Interviewer: A helical tyrosine sits among the hydrophobic and basic residues of this site, on an AraC-type DNA-binding protein from Candidatus Kryptonia.

The target is: MLLNKRNLENFIRGNISKQNFCVSEVADYFDVSVSYLYDFIAENYGTTLHKLIETYRLEKAIRLISEGVNFKNVCKECGYYRIRTFRGAFKRRLGISPLEFKRMLDENFEFKEKLVRNYLGILWDGVRGWCDDKV

The starting minibinder, 89 residues long, is: MSEKGLDLLAQYLFARQFLPKKAVRAAEKALAALAAGASKEEILKLIAKAMKTVREEKKKYKGPKYKETRSAANRLLVKMEDAKKEVEQ

Structure prediction before any mutation:
């Protein structure tokens, strides 16, 4: 498969529910070395494959929670075996727990789509070099 | 709470894990006024004070060790400015 942003993103999205989804599987699928894959991801996303996978998992989690999916199923669908690991990753990257996020959506249902977009923005800011302080 | 108030709340809840307590408290006061529907004058006063406090605290955290603190401060300041402009309309 040709390695480009579109193909990589499609492959990751299709495999994030797989708990043991790892760098070697991505490299094998695109017929490239692990080293080349890391360089490609650093160049195009400014991050690691591990953090990129986590970002896509939590993006799916944000969308599933907004659709009313219960946390057990959200955890499973996003490739987390342990709900504690899922809750920890969610809170570290977004600053609130999945339950707090769900409550915020319920209490502000008229702004639900805006809130989802805001949290997706926060999530992706953490990947695309938003910590790169040029000032 | 308004659209820009909710943007600010979301950014605050993310940022507070990186910011010193003084900056967190100042932002919290501005958000509380927004949530309570305080007067335009009081909200603008508290946002201005929060922005000043966040800027002052950010200056204390230099070097690569504190990159996340400065980034969190910068992103919070953007949302504070947006909320301020919305209230001024």

How do they meet?

Designer: Every structure and binding effect here is computed, and none is measured. Along binder helix 1, A10 rests on that tyrosine, target Y119, while L6 meets target F111, and E3 and D7 form salt bridges with target K114. Binder helix 4 lies along the target stretch from D125 to D133.

Interviewer: The starting design is our running best. Gain, loss or no change from L to A at position 9?

Designer: A predicted loss. Binder L9, in helix 1, only grazes target M104, and alanine makes no steady contact. The salt bridge from binder R70 to target D133 also disappears. Leucine stays.

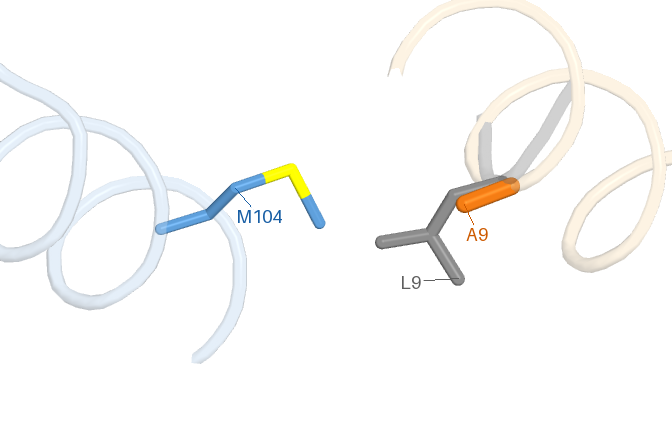
L to A at position 9 near target M104, with the old side chain gray, the new one orange and target residues blue. Throughout, dashed lines are the polar contacts of just the one model drawn; the text counts only contacts that most of the models share.

Interviewer: Which direction does binding move with L to A at position 13?

Designer: Sharply downward, in the prediction. Binder L13, also in helix 1, leans on I96 in a target loop. With alanine, the binder has no reliable placement, perhaps because a methyl group cannot fill that space.

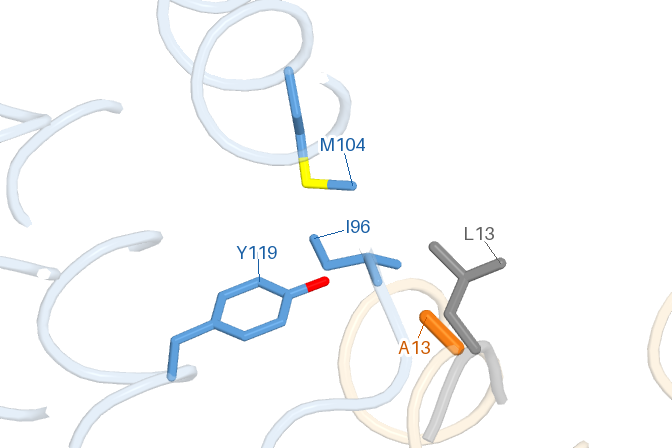
L to A at position 13, with target I96, M104 and Y119.

Interviewer: Assume E to L at position 3. Is binding predicted to drop?

Designer: Yes, steeply. Near the start of helix 1, E3 lies against target K114 and pairs with its charge. Leucine cannot offer that pairing, and no convincing bound arrangement emerges, so glutamate stays.

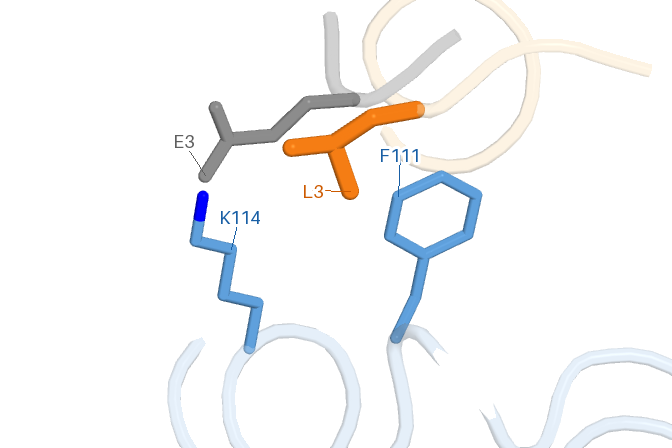
E to L at position 3, with target F111 and K114.

Interviewer: Is L to Q at position 13 predicted to improve on the running best?

Designer: Yes, an improvement, and it carries forward. Glutamine keeps the packing against target I96 and adds a hydrogen bond to target Y119, whose hydroxyl suits a polar partner. Binder R16 gains a hydrogen bond to the backbone of target G95. Binder K4 no longer sits near the like charge of target K114, although the salt bridge from binder R70 is lost.

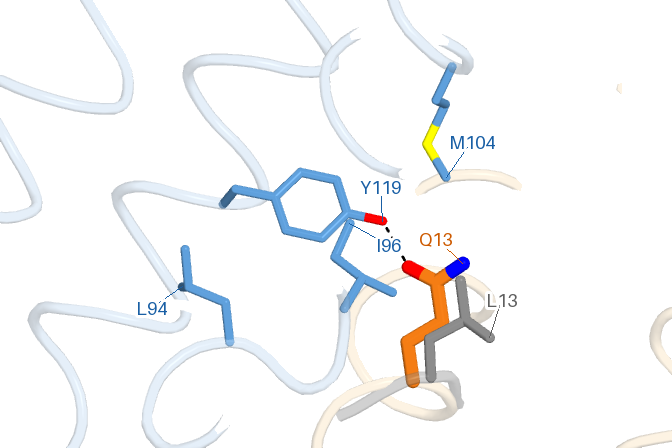
L to Q at position 13, with target L94, I96, M104 and Y119.

Interviewer: After Q to I at position 13, how well does this binder bind?

Designer: Probably far less well than before. Isoleucine's side chain cannot replace glutamine's hydrogen bond to target Y119, and its branching may fit poorly. That is inference, since the complex is too uncertain to show new contacts.

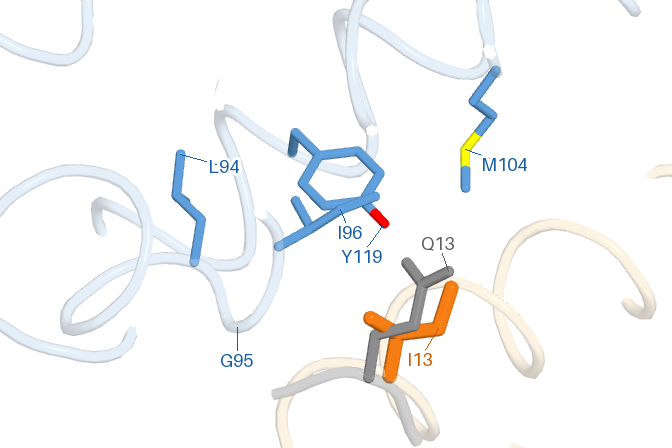
Q to I at position 13, with target I96, M104 and Y119.

Interviewer: Any binding benefit from F to S at position 14?

Designer: None. It's a large predicted liability. From helix 1, F14 nestles against target R93, L94 and I122. Small, polar serine probably cannot cover that surface, and the binder finds no dependable position.

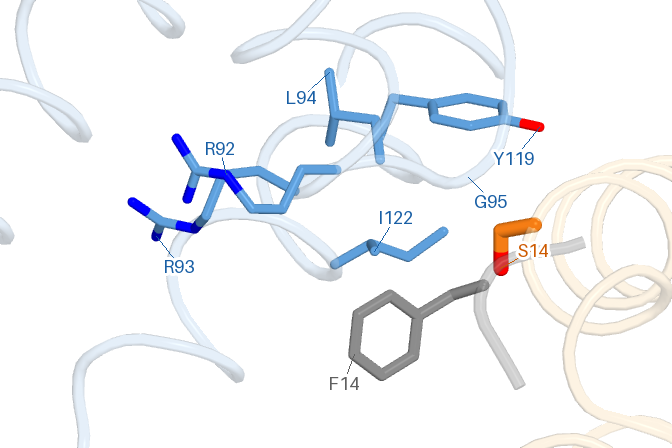
F to S at position 14, with target R93, L94 and I122.

Interviewer: Gain, loss or no change from F to H at position 14?

Designer: A computed loss. Histidine still reaches target I122 but gives up R93 and L94. A smaller, more polar ring seems only a partial substitute on this patch, so phenylalanine remains.

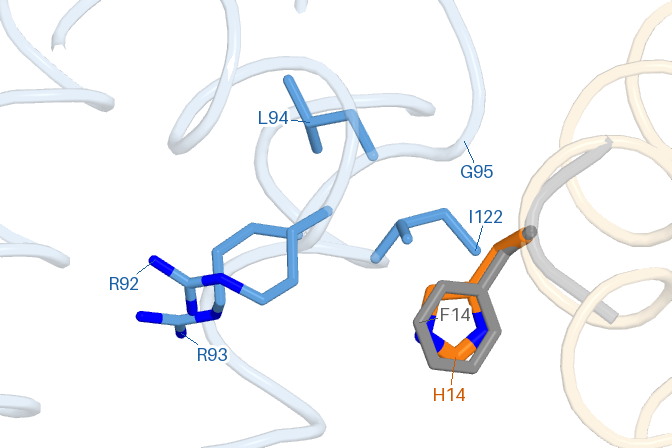
F to H at position 14, with target R93, L94 and I122.

Interviewer: Which way does binding move with S to L at position 71?

Designer: Upward, as modelled. Binder S71, in helix 4, hydrogen-bonds to the backbone of target W130 in the starting design but has no steady partner in the running best. Leucine settles against target G129, where the lack of a side chain may leave room for it. Binder R75 also gains a hydrogen bond to the backbone of target D125. L71 joins Q13 in the running best.

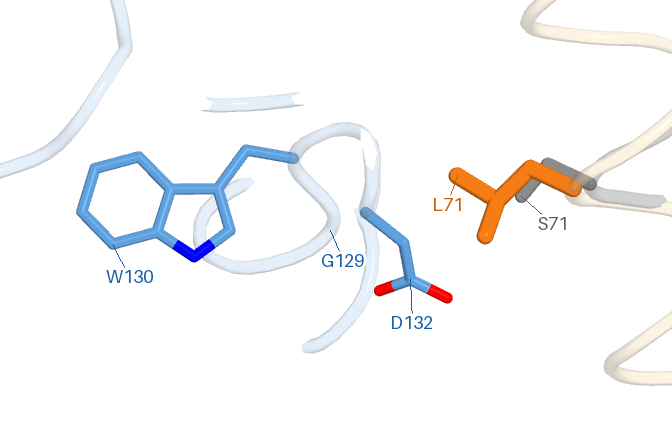
S to L at position 71, with target G129, W130 and D132.

Interviewer: Suppose the mutation is Q to M at position 13. Is binding predicted to drop?

Designer: Yes, by a lot. Methionine still touches target I96, but the hydrogen bond to target Y119 goes. Binder R16 loses its bond to target G95 and sits near the like charge of target K91. Binder E3 regains its salt bridge to target K114, absent in the running best, but that apparently cannot compensate.

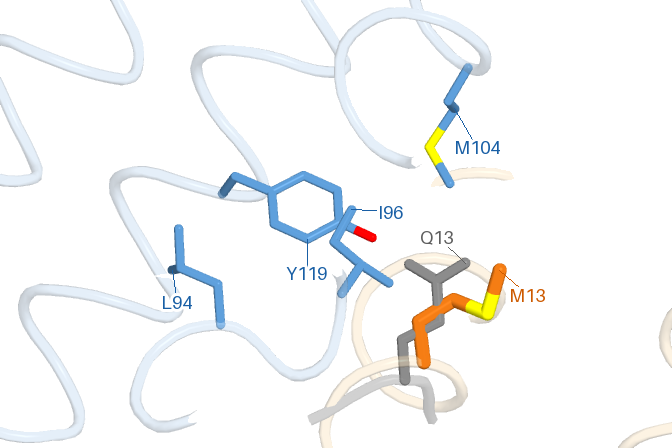
Q to M at position 13, with target L94, I96, M104 and Y119.

Interviewer: Would L to A at position 71 be expected to beat the running best?

Designer: No, a step backward. Alanine loses leucine's contact with target G129, presumably being too short to reach the loop. The salt bridge from binder E3 returns in this round too, without rescuing the design.

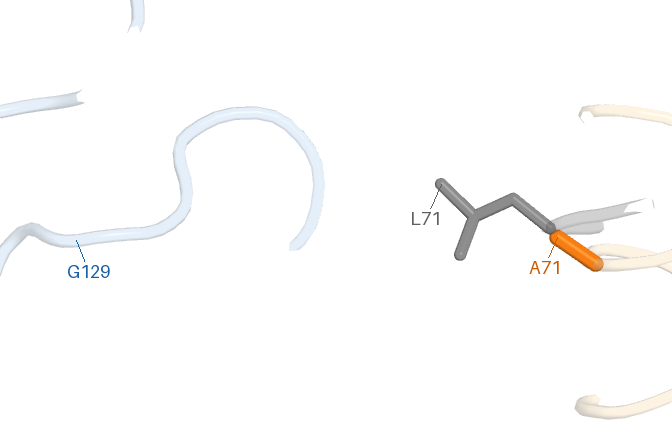
L to A at position 71, with target G129.

Interviewer: After E to Y at position 3, how well does it bind?

Designer: Probably much less well. Glutamate rests against target K114 even without a steady salt bridge, whereas tyrosine leaves the binder's placement unresolved. Together with the leucine result, this suggests that a negative charge is useful beside that lysine.

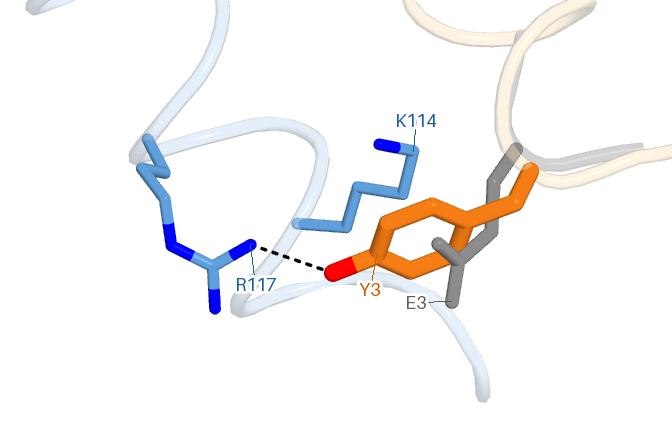
E to Y at position 3, with target K114 and R117.

Interviewer: Any benefit from L to W at position 71?

Designer: None. It's a predicted liability. Tryptophan trades the contact with target G129 for D125 and W130. Binder R75 gains a salt bridge to target D125 but loses its packing and backbone hydrogen bond there. The bulky ring may disturb the local fit, and leucine stays.

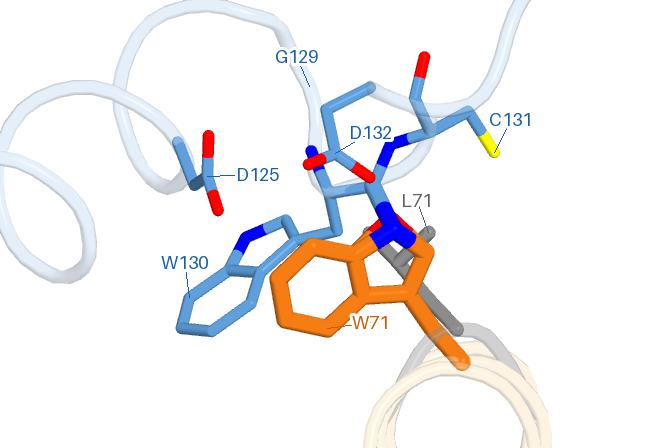
L to W at position 71, with target D125, G129 and W130.

Interviewer: Gain, loss or no change from Q to H at position 13?

Designer: A predicted gain. Like glutamine, histidine touches target I96 and hydrogen-bonds to target Y119, so its own contacts don't explain the difference. Nearby, binder A10 now meets target N118, and binder R16 forms a salt bridge with target E100. The stiffer ring may seat the helix better. The running best now carries H13 and L71.

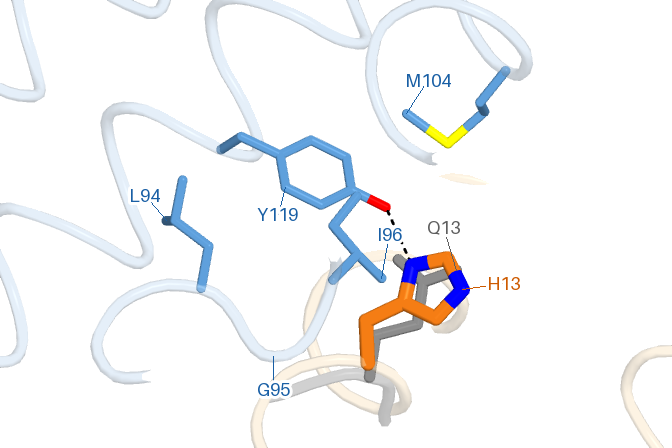
Q to H at position 13, with target I96, M104 and Y119.

Interviewer: Which direction does binding take with H to L at position 13?

Designer: Far downward, by prediction. The original leucine keeps the contact with target I96 but cannot hydrogen-bond to target Y119. Binder L6 and A10 lose their contacts with target N118, and binder R16 its bond to target G95. Added packing between binder F14 and target L94 doesn't make up for it.

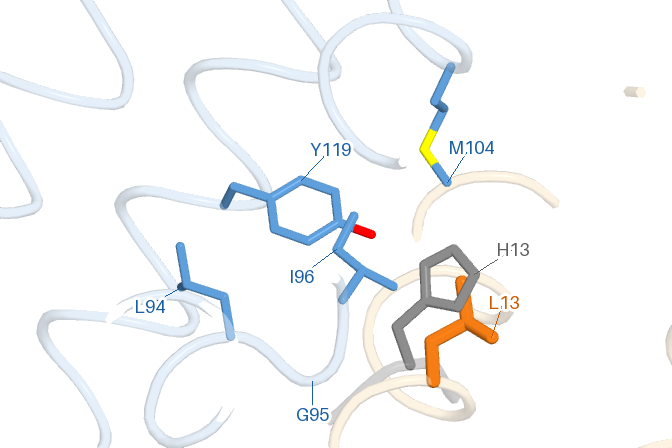
H to L at position 13, with target G95, I96 and Y119.

Interviewer: Assume F to M at position 14. Is binding expected to drop?

Designer: Yes, it's predicted to drop. In this running best, F14 packs only against target I122, while methionine also reaches R93 and L94. Binder L9 gains packing with target M104, but binder A10 loses target N118. The contacts alone don't explain the loss; a rigid aromatic ring may serve better than a flexible chain.

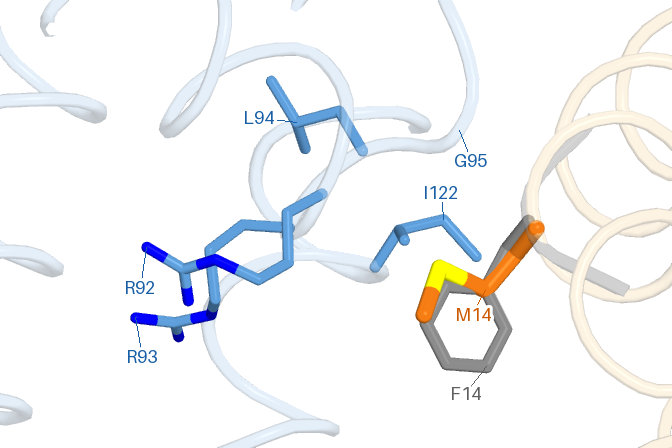
F to M at position 14, with target R93, L94 and I122.

Interviewer: With H13 and L71 in place, is L to A at position 9 a predicted improvement?

Designer: No, a large step backward. Both side chains merely brush target M104 and Y119. Binder A10 loses target N118, although contacts appear elsewhere, including binder H13 against target M104. These shifts hardly explain so large a drop. Leucine may support the binder's own structure or the seating of its helix.

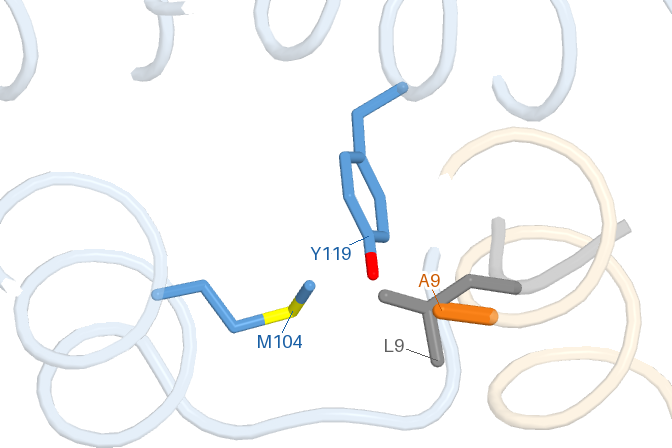
L to A at position 9, with target M104 and Y119.

Interviewer: Which design comes out best overall?

Designer: The one with L to H at position 13 and S to L at position 71. It is predicted to bind far better than the start, with a confidently modelled interface.

Its sequence is: MSEKGLDLLAQYHFARQFLPKKAVRAAEKALAALAAGASKEEILKLIAKAMKTVREEKKKYKGPKYKETRLAANRLLVKMEDAKKEVEQ

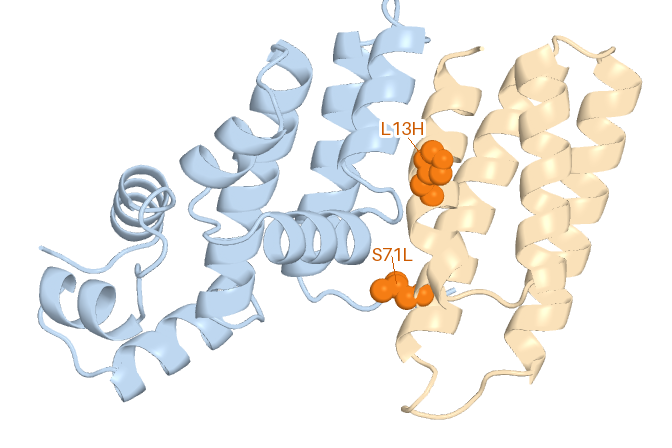
The whole final complex, with the target pale blue, the binder pale orange and the side chains that differ from the start as orange spheres.

Interviewer: What does this target want from a binder?

Designer: The predictions favor an interface carried mainly by helix 1. Position 13 needs a side chain that both packs against target I96 and hydrogen-bonds to target Y119: histidine does best, then glutamine. Position 14 favors phenylalanine against target I122, and position 3 favors glutamate beside target K114. Binder L6, D7, A10, R16 and Q17 add contacts along that helix, as does R75 on helix 4, though no round tests them.

At position 71, the predictions favor a medium-sized hydrophobic side chain, although leucine's contact with target G129 is not a steady feature of the final complex. They also favor keeping L9, despite how little it touches. They count against nonpolar residues at 13, polar or flexible replacements at 14, uncharged ones at 3, alanine at 9, and very small or very bulky side chains at 71.